The target, stage II sporulation protein AA (anti-sigma F factor antagonist) from Lishizhenia: MNIIHKIETASKGVLILFLQGRMLSNENFEELLGAIDKGMDEGNNNFIIDLQELTHLNSSGLNTLLKCFTKLRSAGGELVLTQVNSHIENIFEISKLKSIFNICASTREALNFLNAQEA

The starting design, a three-helix minibinder of 87 residues: SLEEAAKKVQKALSEAEKYKDDPELAEKYLSAKFLADGLEAAVEELKKVEAEPGKLSKRQRRRLAATLEDVEQIKDEAEEAIEEIEQ

Backbone model:
């Protein structure tokens, strides 16, 4: 099953990817990385990932998110995570990655964060 | 690559076999090992970009350097946890 169920332009140069279900397999990781790559090829350097409907994330999925983060940071853009439920937030906390990721409560806050970074 | 990451996962599971009689310790070992591997890859990518002149603005370079420092710290903590378990 695909883990990305919707892709939208949140603002110029910013894509939002809505994840769902269980991010546990190589196919899931390739789907996410491929969507990031395609969006970057189309001129987007800033991405928001909405995690509201994501229910499961294993260590390889965590490392895939970290890879997305570093790829975007390396291109001069940013990755922001939104709608992180308590289960996923606990995974970030235990792994110590919560302080690395940019986490906002909403798309609006994520856009404000991204606009501030371009200044 | 994802294939190389999967091979590292299999290697870590094999190495954790020596702790099979202590499931809590095996889980700590695997968690620290997976984290250290992912952070090492992140450090390598960020350092490569940091070394490239002109790719990023001064502001972007400051953000990257700060992130690199944080990632390196977390990687070192994970590696220390692994060393403590292996002792």
């Amino acid at each position: 099953m695909n883990i990305i169920h919707k892709i939208e332009t949140a603002s110029k140069g910013v894509l939002i990817l809505f994840l769902q279900g269980r991010m546990l397999s190589n196919e899931n990781f390739e789907e996410l990385l491929g969507a990031i790559d395609k969006g970057m090829d189309e001129g987007n350097n800033n991405f928001i990932i909405d995690l509201q409907e994501l229910t499961h994330l294993n260590s390889s999925g965590l490392n895939t998110l970290l890879k997305c983060f570093t790829k975007l940071r390396s291109a001069g853009g940013e990755l922001v995570l939104t709608q992180v439920n308590s289960h996923i937030e606990n995974i970030f906390e235990i792994s110590k990655l919560k302080s690395i990721f940019n986490i906002c409560a909403s798309t609006r806050e994520a856009l404000n964060f991204l606009n501030a970074q371009e200044a | 690559s994802l294939e190389e990451a999967a091979k590292k996962v299999q290697k870590a599971l094999s190495e954790a076999e020596k702790y099979k009689d202590d499931p809590e310790l095996a889980e700590k070992y695997l968690s620290a090992k997976f984290l250290a591997d992912g952070l090492e890859a992140a450090v390598e990518e960020l350092k490569k970009v940091e070394a490239e002149p002109g790719k990023l603005s001064k502001r972007q370079r400051r953000r990257l350097a700060a992130t690199l420092e944080d990632v390196e710290q977390i990687k070192d903590e994970a590696e220390e946890a692994i060393e403590e378990i292996e002792q």

The site is largely helical. The binder's second helix runs past target Ser59, Asn63, Leu66, Thr70 and Ser74, also reaching Ser95 and Leu97. Its third helix meets target Phe69, Lys96 and Ile100 and a polar patch around Arg73, Glu78 and Gln117. All structures and binding changes here are computational predictions, unconfirmed by measurement. Each mutant is built on and compared with the current lead, the best design so far.

Q: Is the p.Leu46Tyr mutant predicted to strengthen or weaken binding to the target?

A: Predicted to weaken it greatly. Binder Leu46, in helix 2, rests against target Thr70, and with tyrosine there is no reliable model of the complex. The larger, rigid ring may not fit between the helices. The starting design remains the current lead.

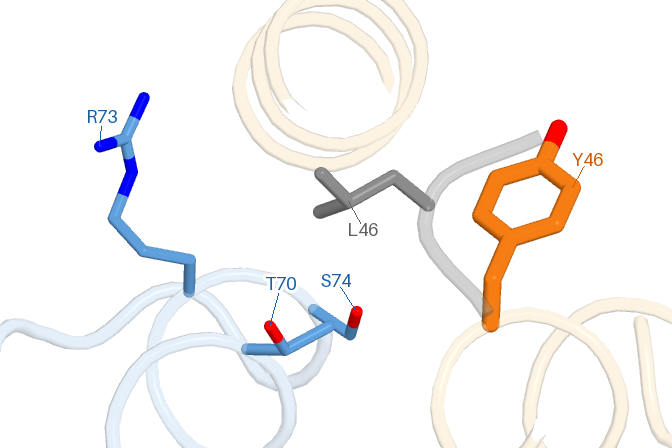
Close-up of p.Leu46Tyr, with the old side chain in gray, the new one in orange, and target Thr70, Arg73 and Ser74 in blue. The close-ups each come from a single predicted structure, whose polar contacts are dashed; the text counts only contacts that most of the models share.

Q: With p.Gln73Lys, is modelled binding tightened or loosened?

A: Tightened, by the look of the prediction. Neither side chain at this helix 3 position keeps contact with the target, although neighboring binder Ile74 now reaches target Leu97. The benefit seems indirect, and the contacts leave its cause open. Lys73 joins the current lead.

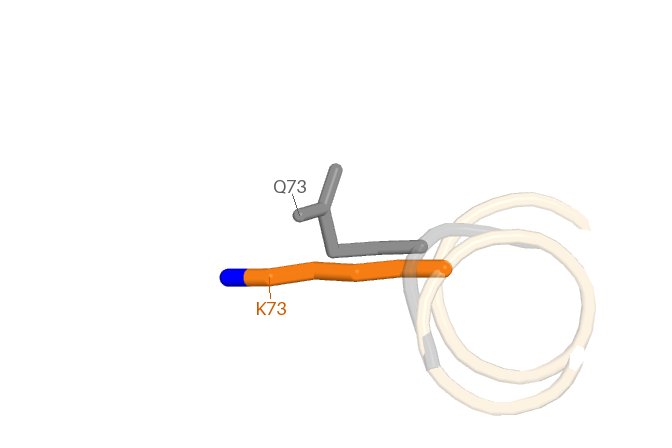
Close-up of p.Gln73Lys, with no target residue near enough to be drawn.

Q: Give me a call on p.Ile82Val: keep, cut, or indifferent?

A: Indifferent; predicted binding is flat. Neither residue, late in helix 3, engages the target. Binder Arg63 stops packing against target Arg73 at no evident cost, and the current lead stands.

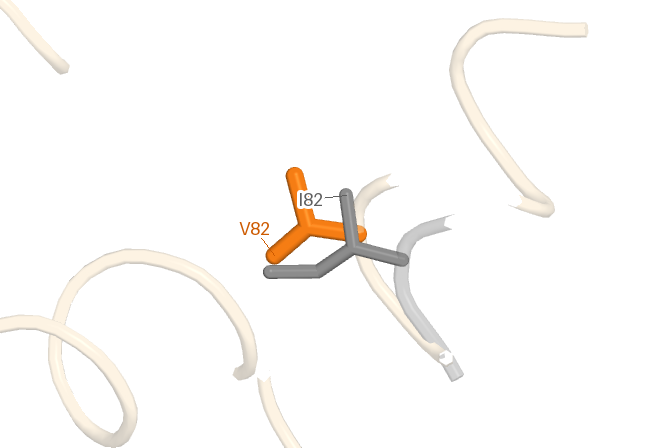
Close-up of p.Ile82Val, with no target residue in drawing range.

Q: Does the p.Ala41Ser mutant lose predicted affinity?

A: No, computed affinity is about the same. This helix 2 position has no lasting target contact, with or without the added hydroxyl. Binder Asp70 eases off target Ile100, apparently harmlessly. Alanine stays.

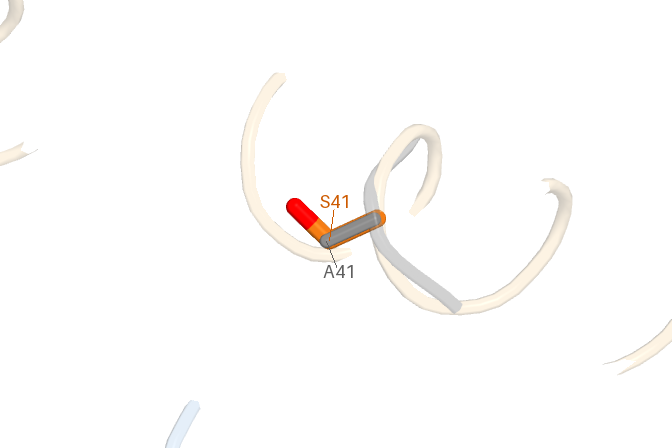
Close-up of p.Ala41Ser, with no target residue close enough to show.

Q: Is p.Leu56Lys + p.Ile74Met predicted to strengthen or weaken binding?

A: Predicted to weaken it sharply, so neither is kept. Binder Leu56, in a loop, only grazes target Ser74, Ala75 and Gly76, while binder Ile74 in helix 3 nestles against target Lys96, Leu97 and Ile100. The mutant cannot be placed with confidence. Either the new loop charge or the swap of a branched side chain for a flexible one could be responsible.

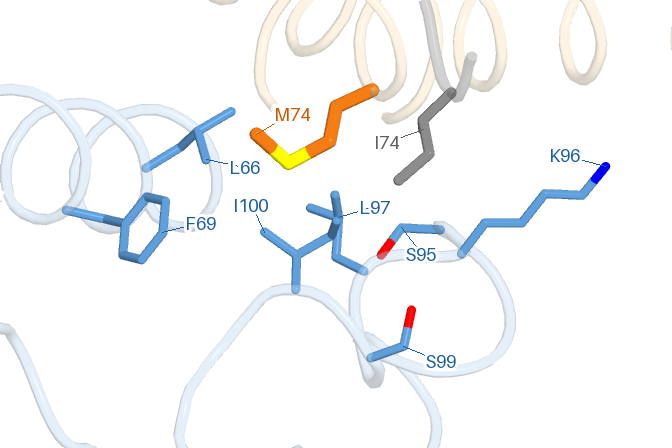
Close-up of p.Ile74Met among target residues including Lys96, Leu97 and Ile100.

Q: With p.Gln60Asn + p.Arg63Tyr, is computed binding tightened or loosened?

A: Much loosened, in the prediction. In helix 3, binder Gln60 hydrogen-bonds to the backbone of target Gly76. Binder Arg63, despite lying near the positive charge of target Arg73, forms a salt bridge with target Glu78 and a hydrogen bond with target Gln117. Asparagine has less reach and tyrosine has no charge, so either could disrupt this network. No dependable bound arrangement emerges, and the pair is dropped.

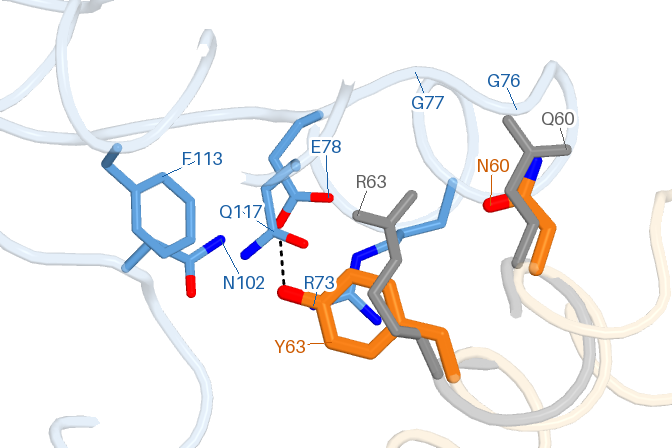
Close-up of p.Gln60Asn + p.Arg63Tyr with target residues including Arg73, Gly76, Glu78 and Gln117.

Q: Your call on p.Leu46Pro: keep, cut, or indifferent?

A: Cut; predicted binding is far worse. Proline still touches target Thr70, but the binder shifts. Binder Phe34 loses its backbone hydrogen bond with target Asn63, and binder Leu39 leaves target Leu66. New contacts, such as binder Glu45 against target Lys71, do not compensate. Proline probably distorts helix 2; taken with tyrosine, this suggests the position needs both a suitable shape and a regular helix.

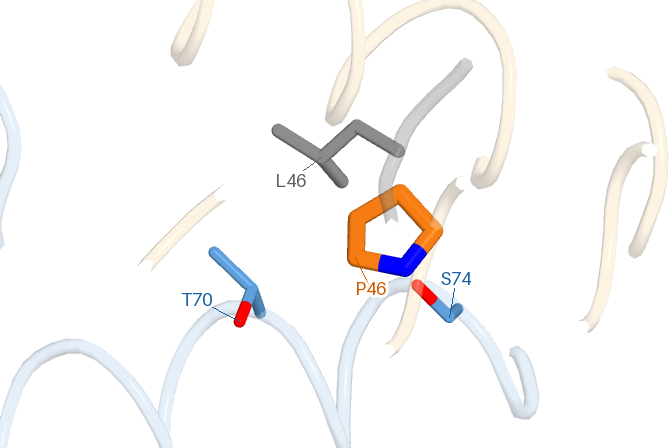
Close-up of p.Leu46Pro beside target Thr70 and Ser74.

Q: Does p.Leu39His + p.Leu56Ile lose modelled affinity?

A: Yes, a large loss is predicted, and both are discarded. Binder Leu39 in helix 2 makes a hydrophobic contact with target Leu66, whereas binder Leu56 merely brushes the target. The mutant has no trustworthy docked position. Polar histidine is the likelier culprit, though the pairing prevents a firm verdict.

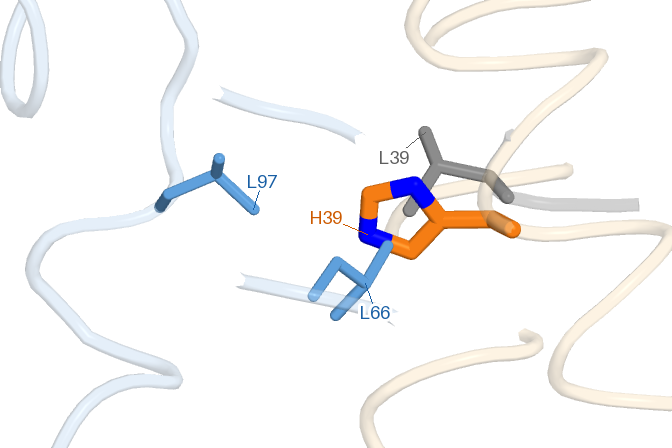
Close-up of p.Leu39His beside target Leu66 and Leu97.

Q: Is p.Arg59Lys predicted to strengthen or weaken binding?

A: Neither; predicted binding stays about the same. Binder Arg59 in helix 3 hydrogen-bonds to the backbone of target Gln117 and Ala119, while lysine only skims target Ala116 and Gln117. Those bonds appear dispensable, at least while the positive charge remains. The current lead keeps arginine.

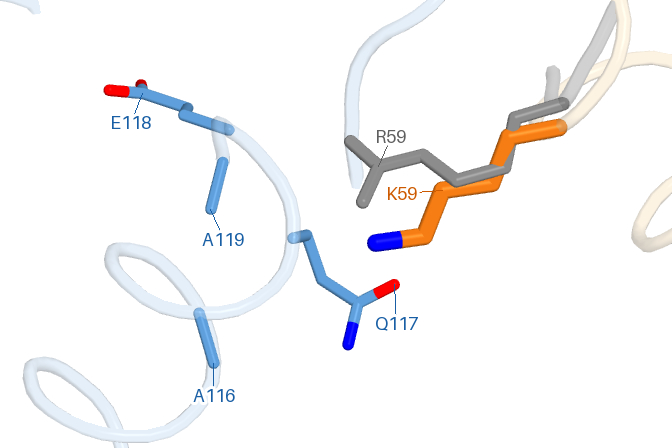
Close-up of p.Arg59Lys with target Ala116, Gln117, Glu118 and Ala119.

Q: With p.Leu35Gln, is predicted binding tightened or loosened?

A: Loosened a great deal, as modelled. Binder Leu35 in helix 2 lies against target Leu97, and glutamine trades this for a hydrogen bond to the backbone of target Ser95. That bond probably cannot repay the lost hydrophobic packing and the cost of stripping water from an amide. Leucine stays.

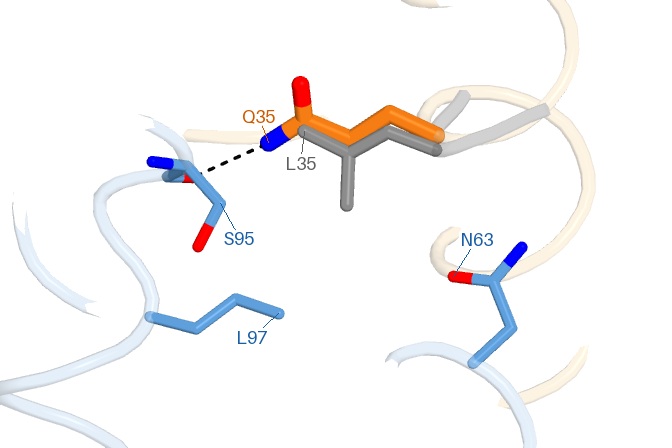
Close-up of p.Leu35Gln with target Asn63, Ser95 and Leu97.

Q: Give me a call on p.Phe34Met + p.Val71Ile: keep, cut, or indifferent?

A: Keep; predicted binding improves. In helix 2, binder Met34 retains phenylalanine's contact with target Ser59 and the backbone hydrogen bond with target Asn63, and also reaches target Ser60. In helix 3, binder Ile71 settles against target Ile100, which valine hardly reached. Closer fit at either site may outweigh the contacts lost by binder Gln60, Arg63 and Ile74. Both substitutions enter the current lead, their separate contributions unknown.

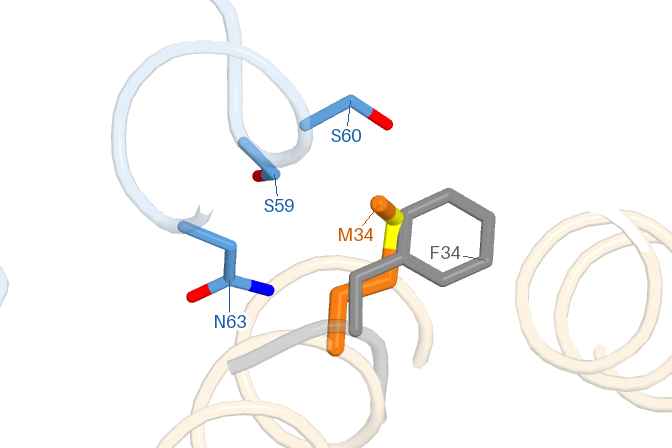
Close-up of p.Phe34Met with target Ser59, Ser60 and Asn63.

Q: Does the p.Val49Ala mutant lose computed affinity?

A: No, it is predicted to gain affinity. Alanine preserves this helix 2 position's contact with target Ser74. Elsewhere, binder Leu2 reaches target Phe29, binder Glu45 meets target Thr70, and binder Lys55 hydrogen-bonds to the backbone of target Ser74. A smaller side chain may let the surfaces settle closer together. Ala49 is carried forward.

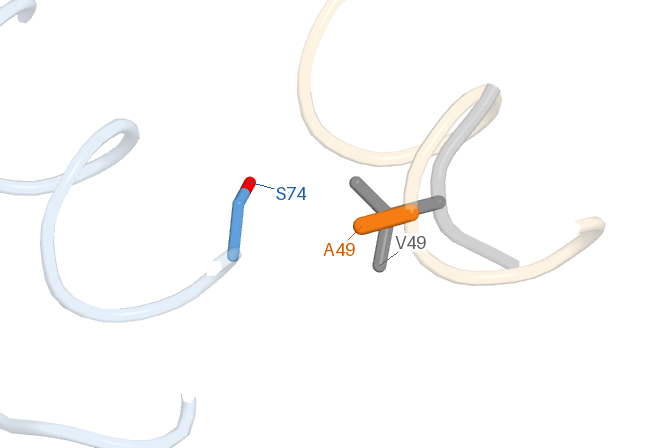
Close-up of p.Val49Ala beside target Ser74.

Q: Is p.Leu39Ile predicted to strengthen or weaken binding?

A: Predicted to weaken it. Isoleucine contacts target Leu97 instead of Leu66. Binder Ile74 also picks up target Leu97, but binder Leu2 loses target Phe29, Glu30 and Leu33. Because the two side chains are hydrophobic isomers, shape appears to matter here as well as polarity. Leucine is retained.

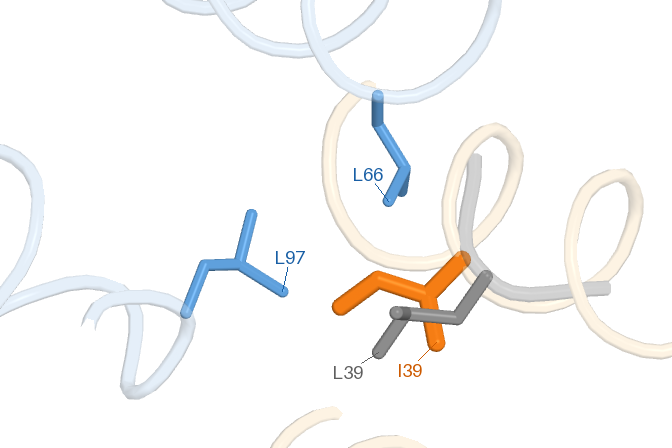
Close-up of p.Leu39Ile with target Leu66 and Leu97.

Q: With p.Val9Ile, is modelled binding tightened or loosened?

A: Loosened, going by the prediction. Both side chains at this helix 1 position make only glancing contact with target Ser60, so the contacts do not explain the result. Valine stays.

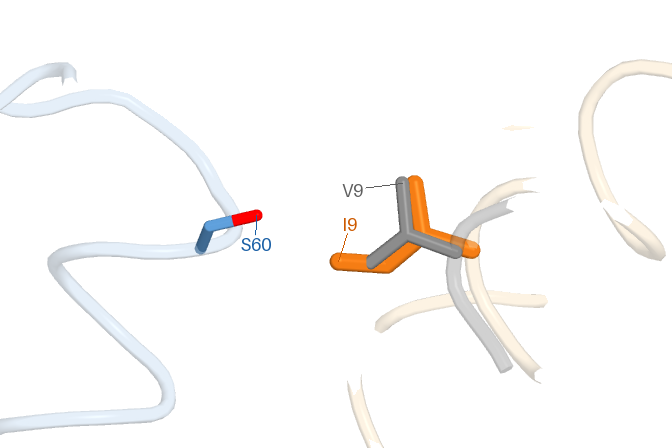
Close-up of p.Val9Ile beside target Ser60.

Q: Your call on p.Leu2Phe + p.Asp70Lys: keep, cut, or indifferent?

A: Indifferent; computed binding is flat. In helix 1, binder Phe2 keeps leucine's contact with target Glu30 but gives up target Phe29 and Leu33. In helix 3, binder Lys70 leans on target Ile100, which aspartate only grazed. The effects may be small or may cancel, and neither substitution is adopted.

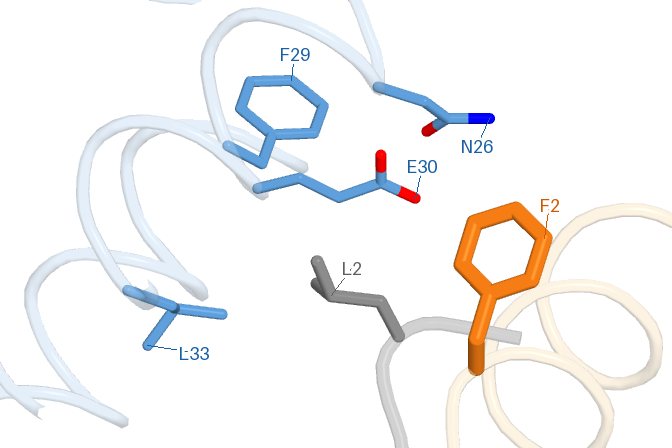
Close-up of p.Leu2Phe with target Asn26, Phe29, Glu30 and Leu33.

Q: Does the p.Ile74Gly mutant lose predicted affinity?

A: Yes, modelled affinity falls. Glycine abandons isoleucine's packing against target Lys96 and Ile100, and binder Leu2 and Glu45 also lose contacts. The missing side chain and a floppier helix 3 are both plausible causes. The current lead stands.

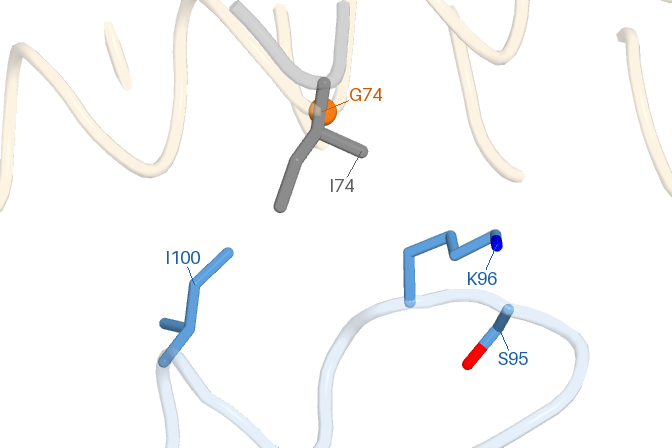
Close-up of p.Ile74Gly with target Ser95, Lys96 and Ile100.

Q: Is p.Ala42Met + p.Arg59Gly predicted to strengthen or weaken binding?

A: Predicted to weaken it severely, so both are dropped. Binder Ala42 in helix 2 touches target Leu66, and methionine extends to target Phe69 and Thr70 too. Binder Gly59 loses arginine's hydrogen bonds to the backbone of target Ala116 and Gln117, while binder Leu2 slips off target Phe29 and Leu33. Methionine may crowd the interface despite its added contacts, or glycine may cost charge and helix stability; this mutant cannot separate the two.

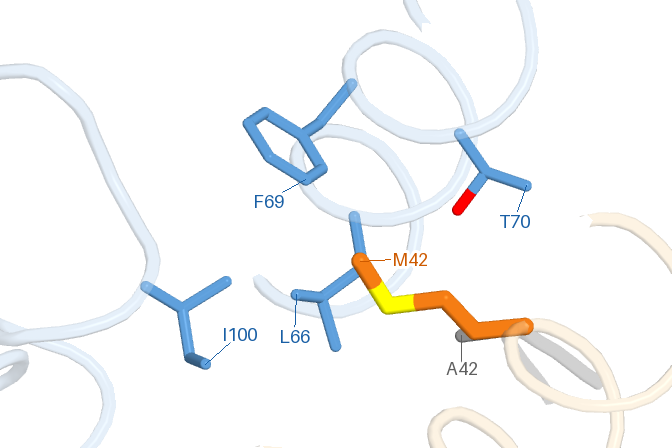
Close-up of p.Ala42Met with target Leu66, Phe69, Thr70 and Ile100.

Q: With p.Lys55Phe + p.Ile71Trp, is computed binding tightened or loosened?

A: Greatly loosened, by the prediction. Binder Lys55, in the loop, hydrogen-bonds to the backbone of target Ser74, and binder Ile71 fits against target Ile100. With both replaced, no convincing complex is found. Phenylalanine's side chain cannot donate that bond, and tryptophan may be too bulky, but neither is tested alone. Both are rejected.

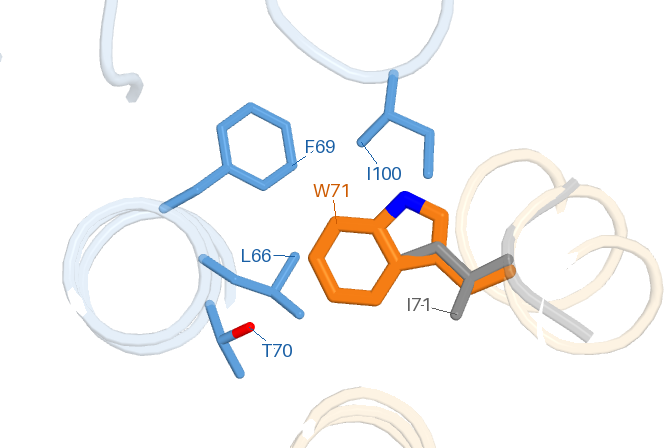
Close-up of p.Ile71Trp with target Leu66, Phe69, Thr70 and Ile100.

The best design overall carries p.Phe34Met + p.Val49Ala + p.Val71Ile + p.Gln73Lys. It is predicted to bind far better than the start, and its interface is modelled with confidence.

Its sequence: SLEEAAKKVQKALSEAEKYKDDPELAEKYLSAKMLADGLEAAVEELKKAEAEPGKLSKRQRRRLAATLEDIEKIKDEAEEAIEEIEQ

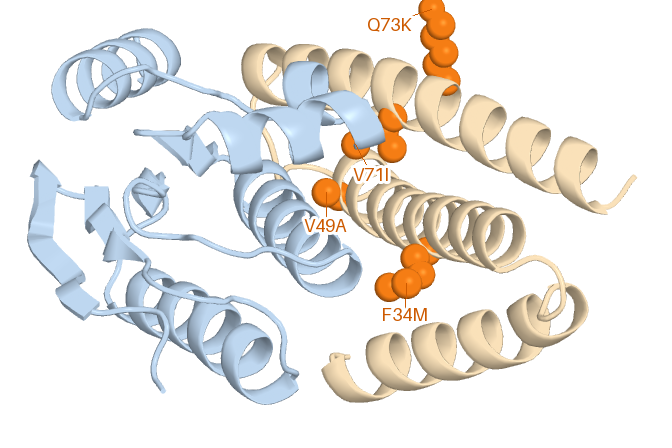
The whole final complex, with the target in pale blue, the binder in pale orange, and side chains that differ from the start as orange spheres.

What, then, does this target want? The predictions favor closely fitted aliphatic side chains. On binder helix 2, that means Leu35 against target Leu97, Leu39 against target Leu66, Leu46 against target Thr70, and a small Ala49 beside target Ser74. On helix 3, it means Ile74 against target Lys96 and Ile100. Binder Met34 and Ile71 are favored as a pair, and binder Lys73 helps without a steady contact of its own.

At the polar edge, the predictions favor keeping binder Gln60 and Arg63, tested only together, for their bonds to target Gly76, Glu78 and Gln117, while binder position 59 accepts arginine or lysine. They disfavor glutamine at binder position 35, tyrosine or proline at 46, glycine at 74, and even the conservative change to isoleucine at 9 or 39. Extra bulk at binder 42 and a large aromatic at 71 also look best avoided, though that evidence comes only from paired substitutions.